The target is an NADH:ubiquinone oxidoreductase intermediate-associated protein 30 domain-containing protein from Gammaproteobacteria, and the starting design is an 86-residue minibinder.

Target sequence: MNTNTSETKTLIDFSDPADVAPWHAINDGVMGGRSSSAPQIANGCLRFSGSISLENNGGFASIRSQQRLDLSHASGVLLRVLGDGRRYQFRLYTDADYQGSKVAYSVSFDTLSKRWLELPLAFKELKPVFRGRTLSGPTFNPAAVEQIGFLLADKCEGPFHLSVAWVKAM

Starting design: EEVLNAKLIKVTNNDDLIRKVKELIESGEIDAPDLSENPTFDPDDSSDDKDPKQAASFVDEKSGDVLEAIFYGETKEAEITAFREE

In silico complex, binder last:
Amino acid sequence: MNTNTSETKTLIDFSDPADVAPWHAINDGVMGGRSSSAPQIANGCLRFSGSISLENNGGFASIRSQQRLDLSHASGVLLRVLGDGRRYQFRLYTDADYQGSKVAYSVSFDTLSKRWLELPLAFKELKPVFRGRTLSGPTFNPAAVEQIGFLLADKCEGPFHLSVAWVKAM
Amino acid sequence: EEVLNAKLIKVTNNDDLIRKVKELIESGEIDAPDLSENPTFDPDDSSDDKDPKQAASFVDEKSGDVLEAIFYGETKEAEITAFREE
């Protein structure tokens, strides 16, 4: 058995311009929500920041990027983040379709205000989410990752800030 | 999974969706009387479209009844599909 998997492989380093692909925001405004977010690359980090509003039954902000990755030899990802104490979701999207749309494989993580953390997010903790409900499948395929994203929907109003320095295979 | 109803409706906001779904249930057009009064909202990921979308699910866990709504940003329309998930 080859155990070279003890080395962590950098998947995205936001300080390296060659690693940075576009990010775009998807927020609750389509149906009249008033939350805002914008992704930025600044100071060597992905910055996910904005404000959550619960007005008009809104309450989510998210960002997403096309990132084609083969993670078949990994058990998860390791994130280096600087947060604000709020609870965020990390989301992976694959070639899996359900009813003609993609399924989000989601895991939540806690942050601490003004403190950098390195957070292991195991693939076995991912839950398939579809249109706001959790499915029992399809099974997550780590060989077929096509997008990654971050989402905030903690039911708390106000400004938020998450910086991500890098994502590594675990 | 059995599709019970599919409709395209105009909605202006989340409250309008909730009201119209309630009306469809009360009229009998959708035979799923125990759906939740409020949906769960989420970004929808239709992979071929760069126009951001939002989705909502109303659920009755006991019967497995679901109503899903998919929102299109440019037209202010929702596709509503009701089905039984078992």

The binder's loop residues D42, D44 and D45 form salt bridges with the target's R91, R131 and R64, respectively. Its strands lie against the target's loops at M31 and R131 to R133, and its first helix meets the target's N56 and N57. All structures and binding changes here are computed, and none is confirmed by measurement. Every substitution is in the binder, and each variant is built from and compared with the current lead, initially the starting design.

Problem: True or false: Q54I/A56E/F71M/K76M is predicted to bind less tightly than the current lead.

Solution: True, by a wide margin. In the lead, binder Q54 rests on the target's M31 and F60, and F71 on M31, while A56 and K76 only graze the target. The variant has no reliable pose, and this comparison cannot apportion the blame.

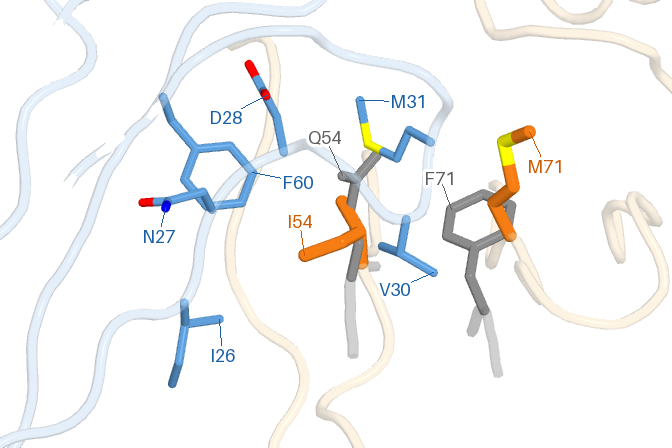
Q54I and F71M near the target's V30, M31 and F60, with old side chains gray, new ones orange and target residues blue. In every panel, a dashed line is a polar contact in that particular model; the text counts only contacts that most of the models share.

Problem: Up, down or flat: where does N13D/P52E/F71A/F83L send predicted binding?

Solution: Sharply down. Binder P52, F71 and F83 originally lean on the target's I26, M31 and R133, respectively, and N13 brushes M31. With all these changed together, the model cannot place the binder convincingly.

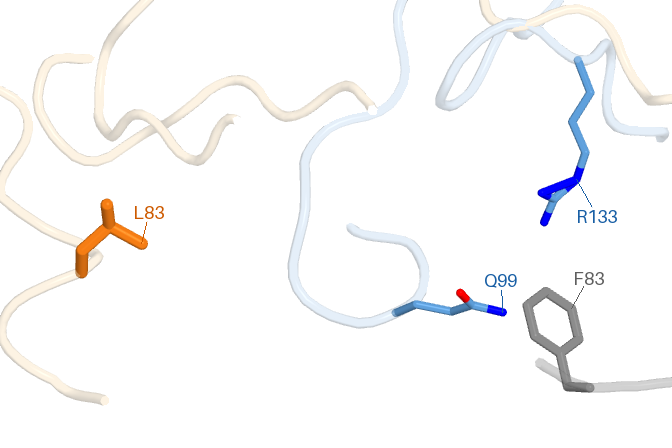
F83L, overlaid on the lead's pose, near the target's Q99 and R133.

Problem: Does D42Y leave predicted binding intact?

Solution: Yes, essentially untouched, so the lead stays. Tyrosine keeps this loop position against the target's R131 and G132 but gives up the salt bridge to R91. Binder D45 shifts its own salt bridge from the target's R64 to R91, which may compensate.

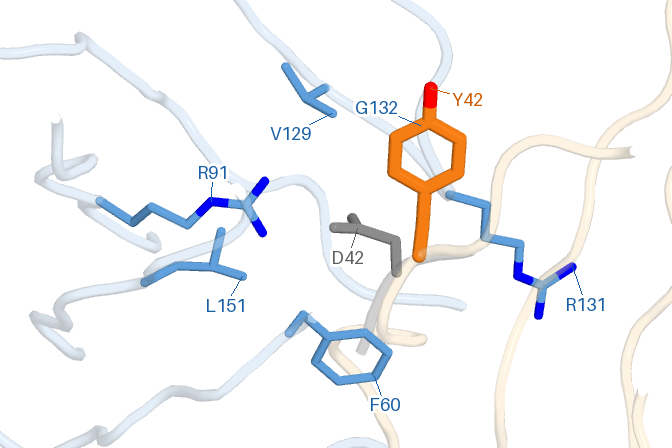
D42Y beside the target's R91, R131 and G132.

Problem: Is E68Y expected to bind more tightly than the current lead?

Solution: No, far less tightly. From the third strand, binder E68 forms salt bridges with the target's R131 and R133. Neutral tyrosine cannot balance those charges, a likely reason that no dependable pose emerges.

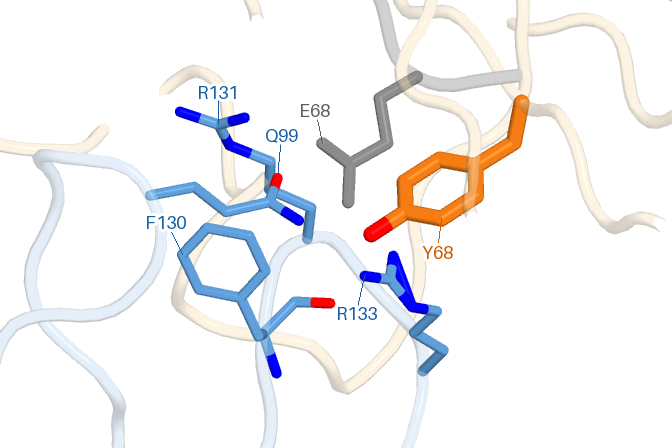
E68Y, overlaid on the lead's pose, beside the target's R131 and R133.

Problem: Classify the predicted effect of T12K/D15S/A78V/I80V on affinity: enhancing, neutral or detrimental?

Solution: Neutral, and the variant is not kept. Serine at binder position 15 preserves the helix's hydrogen bond to the target's N57, suggesting that this bond needs no charge. The new K12 merely skims the target's M31, and strand positions 78 and 80 remain out of steady contact.

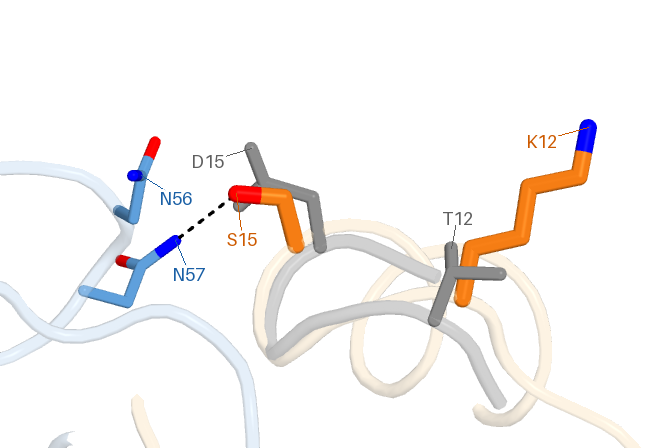
D15S and T12K with the target's N56 and N57.

Problem: True or false: F71M alone is predicted to bind less tightly than the current lead.

Solution: True, much less tightly. Binder F71 sits on the third strand against the target's M31, and with methionine there the pose becomes uncertain. Methionine is also hydrophobic, so shape or flexibility may be the issue. This substitution could by itself explain the first variant's result.

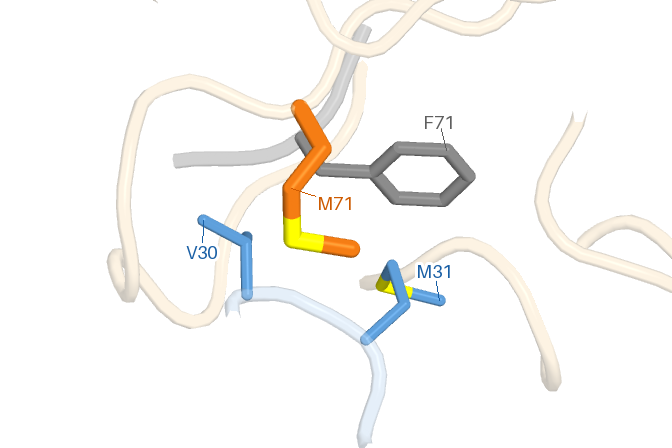
F71M, overlaid on the lead's pose, near the target's V30 and M31.

Problem: Up, down or flat: how does D45P/K62E/A69I/F71V affect computed binding?

Solution: Strongly up, and this variant becomes the current lead. Binder position 45 trades its salt bridge with the target's R64 for a backbone hydrogen bond to it. The proline still lies against the target's Y93 and K102 and now also V103 and A104, a largely nonpolar surface suited to its ring.

Binder V71 touches the target's V30 as well as M31, while positions 62 and 69 make no lasting contact before or after. The binder's loop also gains hydrogen bonds to the target's N57 and K155, as its helix loses those to N57. No single substitution can be credited.

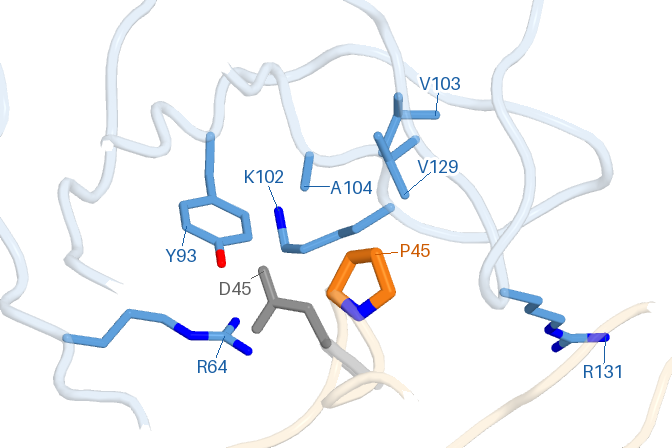
D45P among the target's R64, Y93, K102, V103 and A104.

Problem: Does S46P leave modelled binding intact?

Solution: No, it impairs it. Binder S46 only grazes the target's K102, whereas proline presses against R64, Y93, K102 and Q147. However, binder P39 and T40 lose their hydrogen bonds to the target's N57 and K155. Another proline directly after P45 may constrain the loop unfavorably.

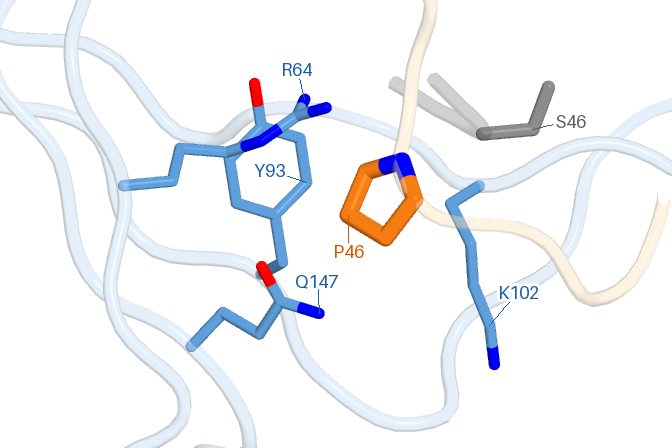
S46P with the target's R64, Y93, K102 and Q147.

Problem: Is F41Y/Q54L/Y72I/F83D predicted to bind more tightly than the current lead?

Solution: No, much less tightly, and without a trustworthy pose. Binder Q54 has the firmest contact of the group, against the target's V30 and F60; the others touch only lightly. Both variants with a hydrophobic residue at 54 fare badly, but neither isolates that change.

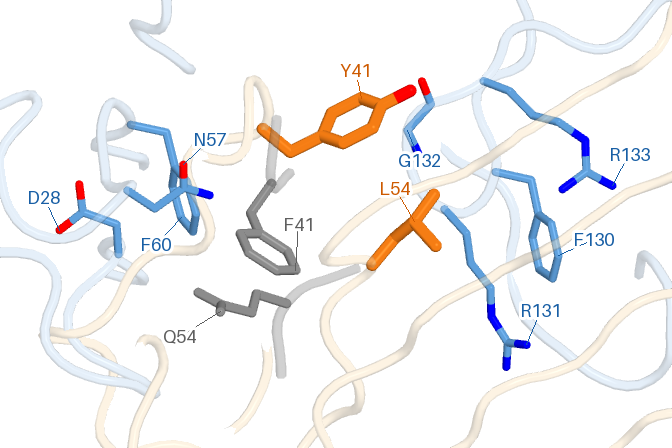
Q54L and F41Y, overlaid on the lead's pose, near the target's D28, N57, F60 and R131.

Problem: Is the predicted effect of D65E enhancing, neutral or detrimental?

Solution: Neutral, leaving the lead in place. This third-strand position keeps its charge and has no steady target contact either way. Binder V71 and K76 lose contacts with the target's V30, at no apparent cost.

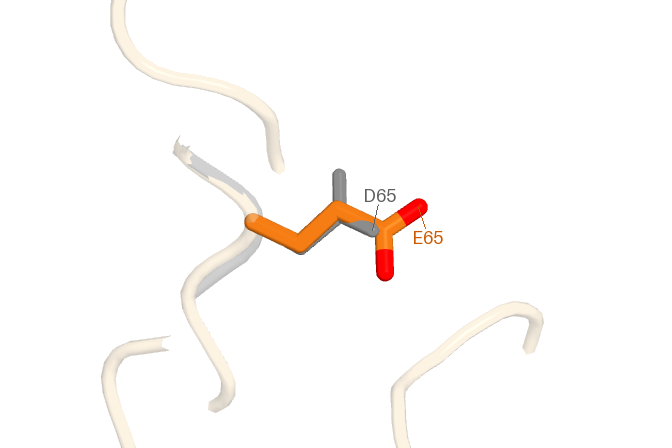
D65E, with no target residue close enough to be drawn.

Problem: True or false: P52E is expected to bind less tightly than the current lead.

Solution: True, markedly so. In this lead, binder P52 nestles against the target's V30. Glutamate loses that contact, and the backbone hydrogen bonds from binder P39 and S47 to the target's N57 and R64 also disappear. Proline probably supplies both a nonpolar surface and a useful loop shape.

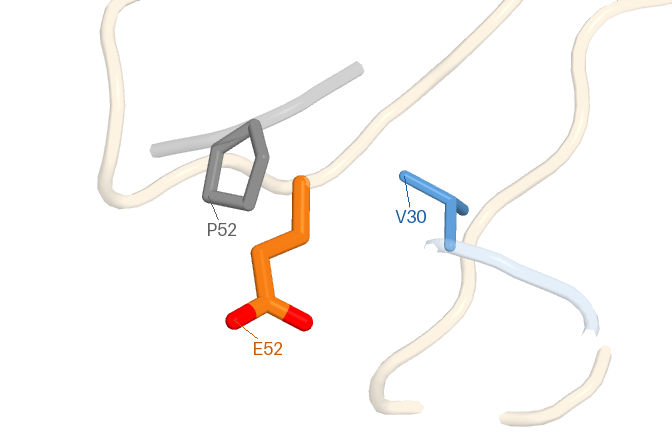
P52E near the target's V30.

Problem: Up, down or flat: what does D51R do to predicted binding?

Solution: Steeply down, with no credible pose. Binder D51 has no steady target contact, so lost contacts do not explain this. Reversing its charge might disturb the binder's loop or weaken attraction to an arginine-rich site.

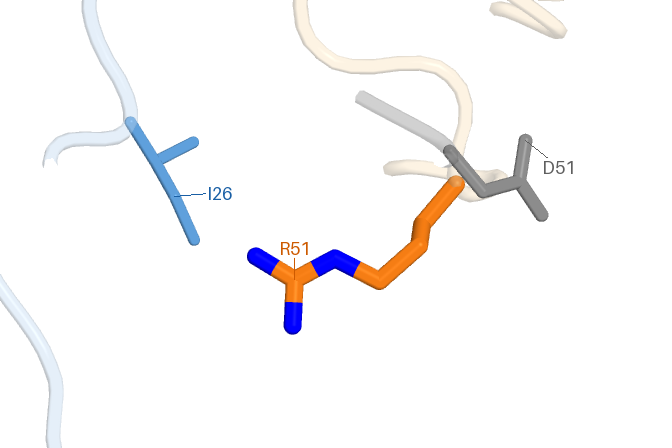
D51R, overlaid on the lead's pose, near the target's I26.

Problem: Does V11A leave predicted binding intact?

Solution: Yes, and it improves it, making this variant the current lead. On the first strand, binder V11 rests against the target's M31, which alanine hardly reaches. Binder D15 gains contact with the target's N56, while N14 and N38 lose contacts with N57. The smaller side chain may let the neighboring helix settle better, though the contacts give no clear explanation.

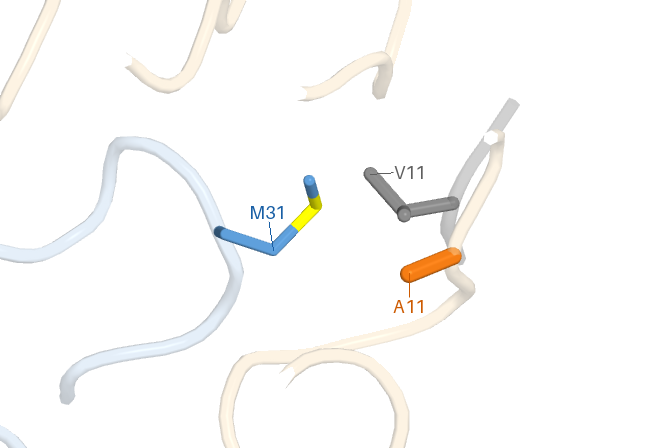
V11A beside the target's M31.

Problem: Is S46D modelled as binding more tightly than the current lead?

Solution: No, less tightly. Where serine just brushes the target's K102, aspartate hydrogen-bonds to S101 and the K102 backbone. Yet binder P45 slips off the target's Y93 and V103. As with S46P, new contacts at 46 seem to come at the expense of the loop's fit elsewhere.

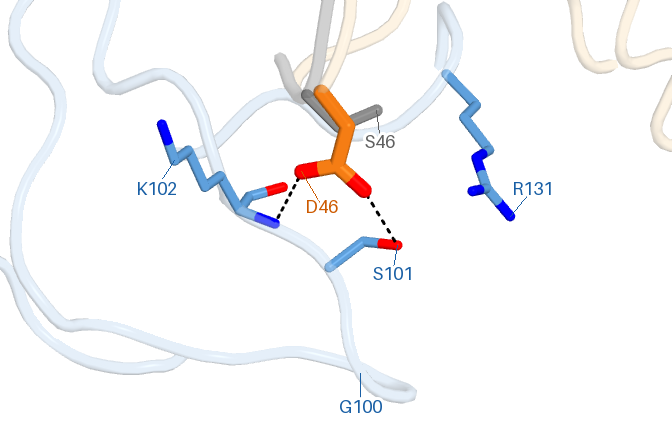
S46D with the target's S101, K102 and R131.

Problem: Classify G73W by its predicted effect on affinity: enhancing, neutral or detrimental?

Solution: Severely detrimental. Binder G73 lies in a loop at the edge of the target's V30, and tryptophan leaves the model with no settled pose. The large ring may not fit, or the turn may need glycine's backbone freedom.

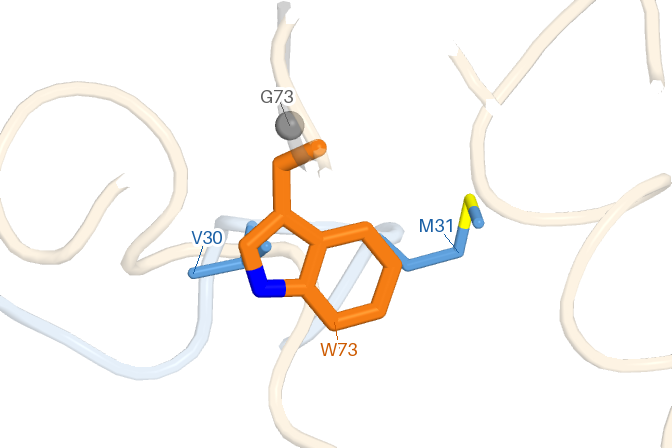
G73W, overlaid on the lead's pose, near the target's V30 and M31.

Problem: True or false: T12V is predicted to bind less tightly than the current lead.

Solution: False; binding is roughly equal, and the lead is unchanged. Threonine and valine are similar in shape, and either only skims the target's M31 from this loop position.

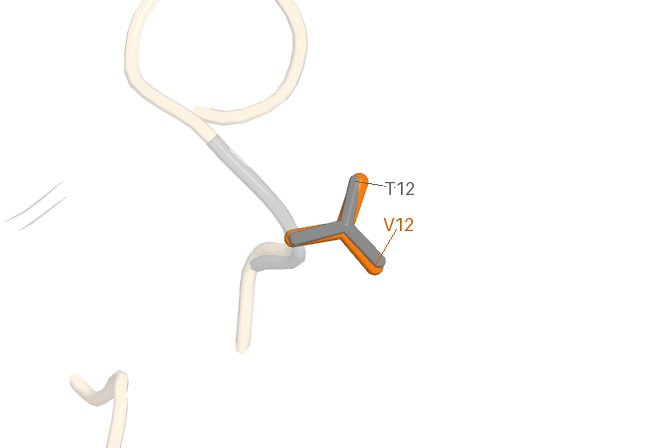
T12V, with no target residue close enough to be drawn.

Problem: Up, down or flat: how does D42R affect expected binding?

Solution: Far down, and no pose can be trusted. Binder D42 forms a salt bridge with the target's R91, so arginine would set like charges together. Repulsion could explain why this fares worse than neutral tyrosine, although that variant also had D45 available to pair with R91.

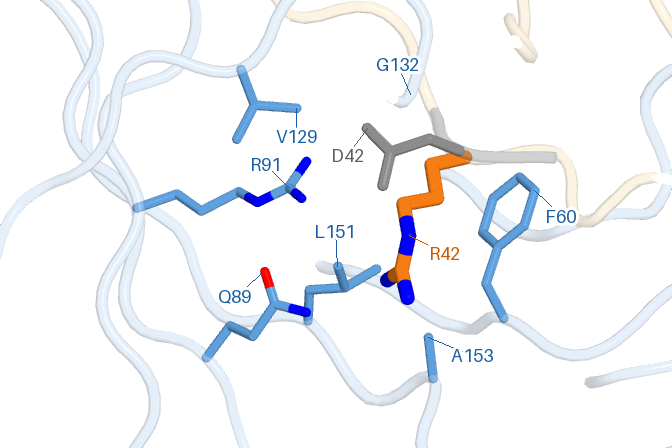
D42R, overlaid on the lead's pose, near the target's F60, R91 and L151.

The best design overall carries V11A/D45P/K62E/A69I/F71V. It is predicted to bind far better than the starting design, with a confidently modelled interface.

Final design: EEVLNAKLIKATNNDDLIRKVKELIESGEIDAPDLSENPTFDPDPSSDDKDPKQAASFVDEESGDVLEIIVYGETKEAEITAFREE

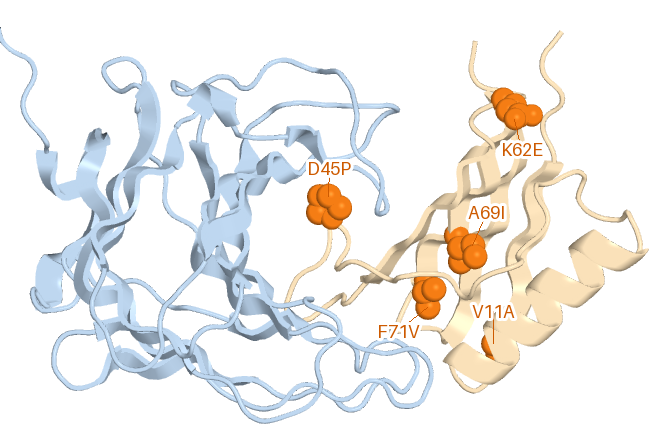
The final complex, with the target pale blue, the binder pale orange and side chains that differ from the start as orange spheres.

The predictions favor a binder that meets this target's arginines with acidic side chains: E68 for the target's R131 and R133, and D42 for R91. The target's R64 can be served by backbone hydrogen bonds from the binder's loop, while binder N14 and D15 meet the target's N56.

The nonpolar patches appear to suit compact side chains. Binder P43 covers the target's F60 and L151, and P45 its Y93 and A104. Around the target's V30 and M31, the favored design has binder A11, Q54 and V71, although P45 and V71 are only tested as part of a group.

The predictions also favor keeping binder S46, D51, P52 and G73, and avoiding arginine at 42, tyrosine at 68 and methionine at 71. Added contacts at one position offer no predicted benefit when the surrounding loop loses its fit.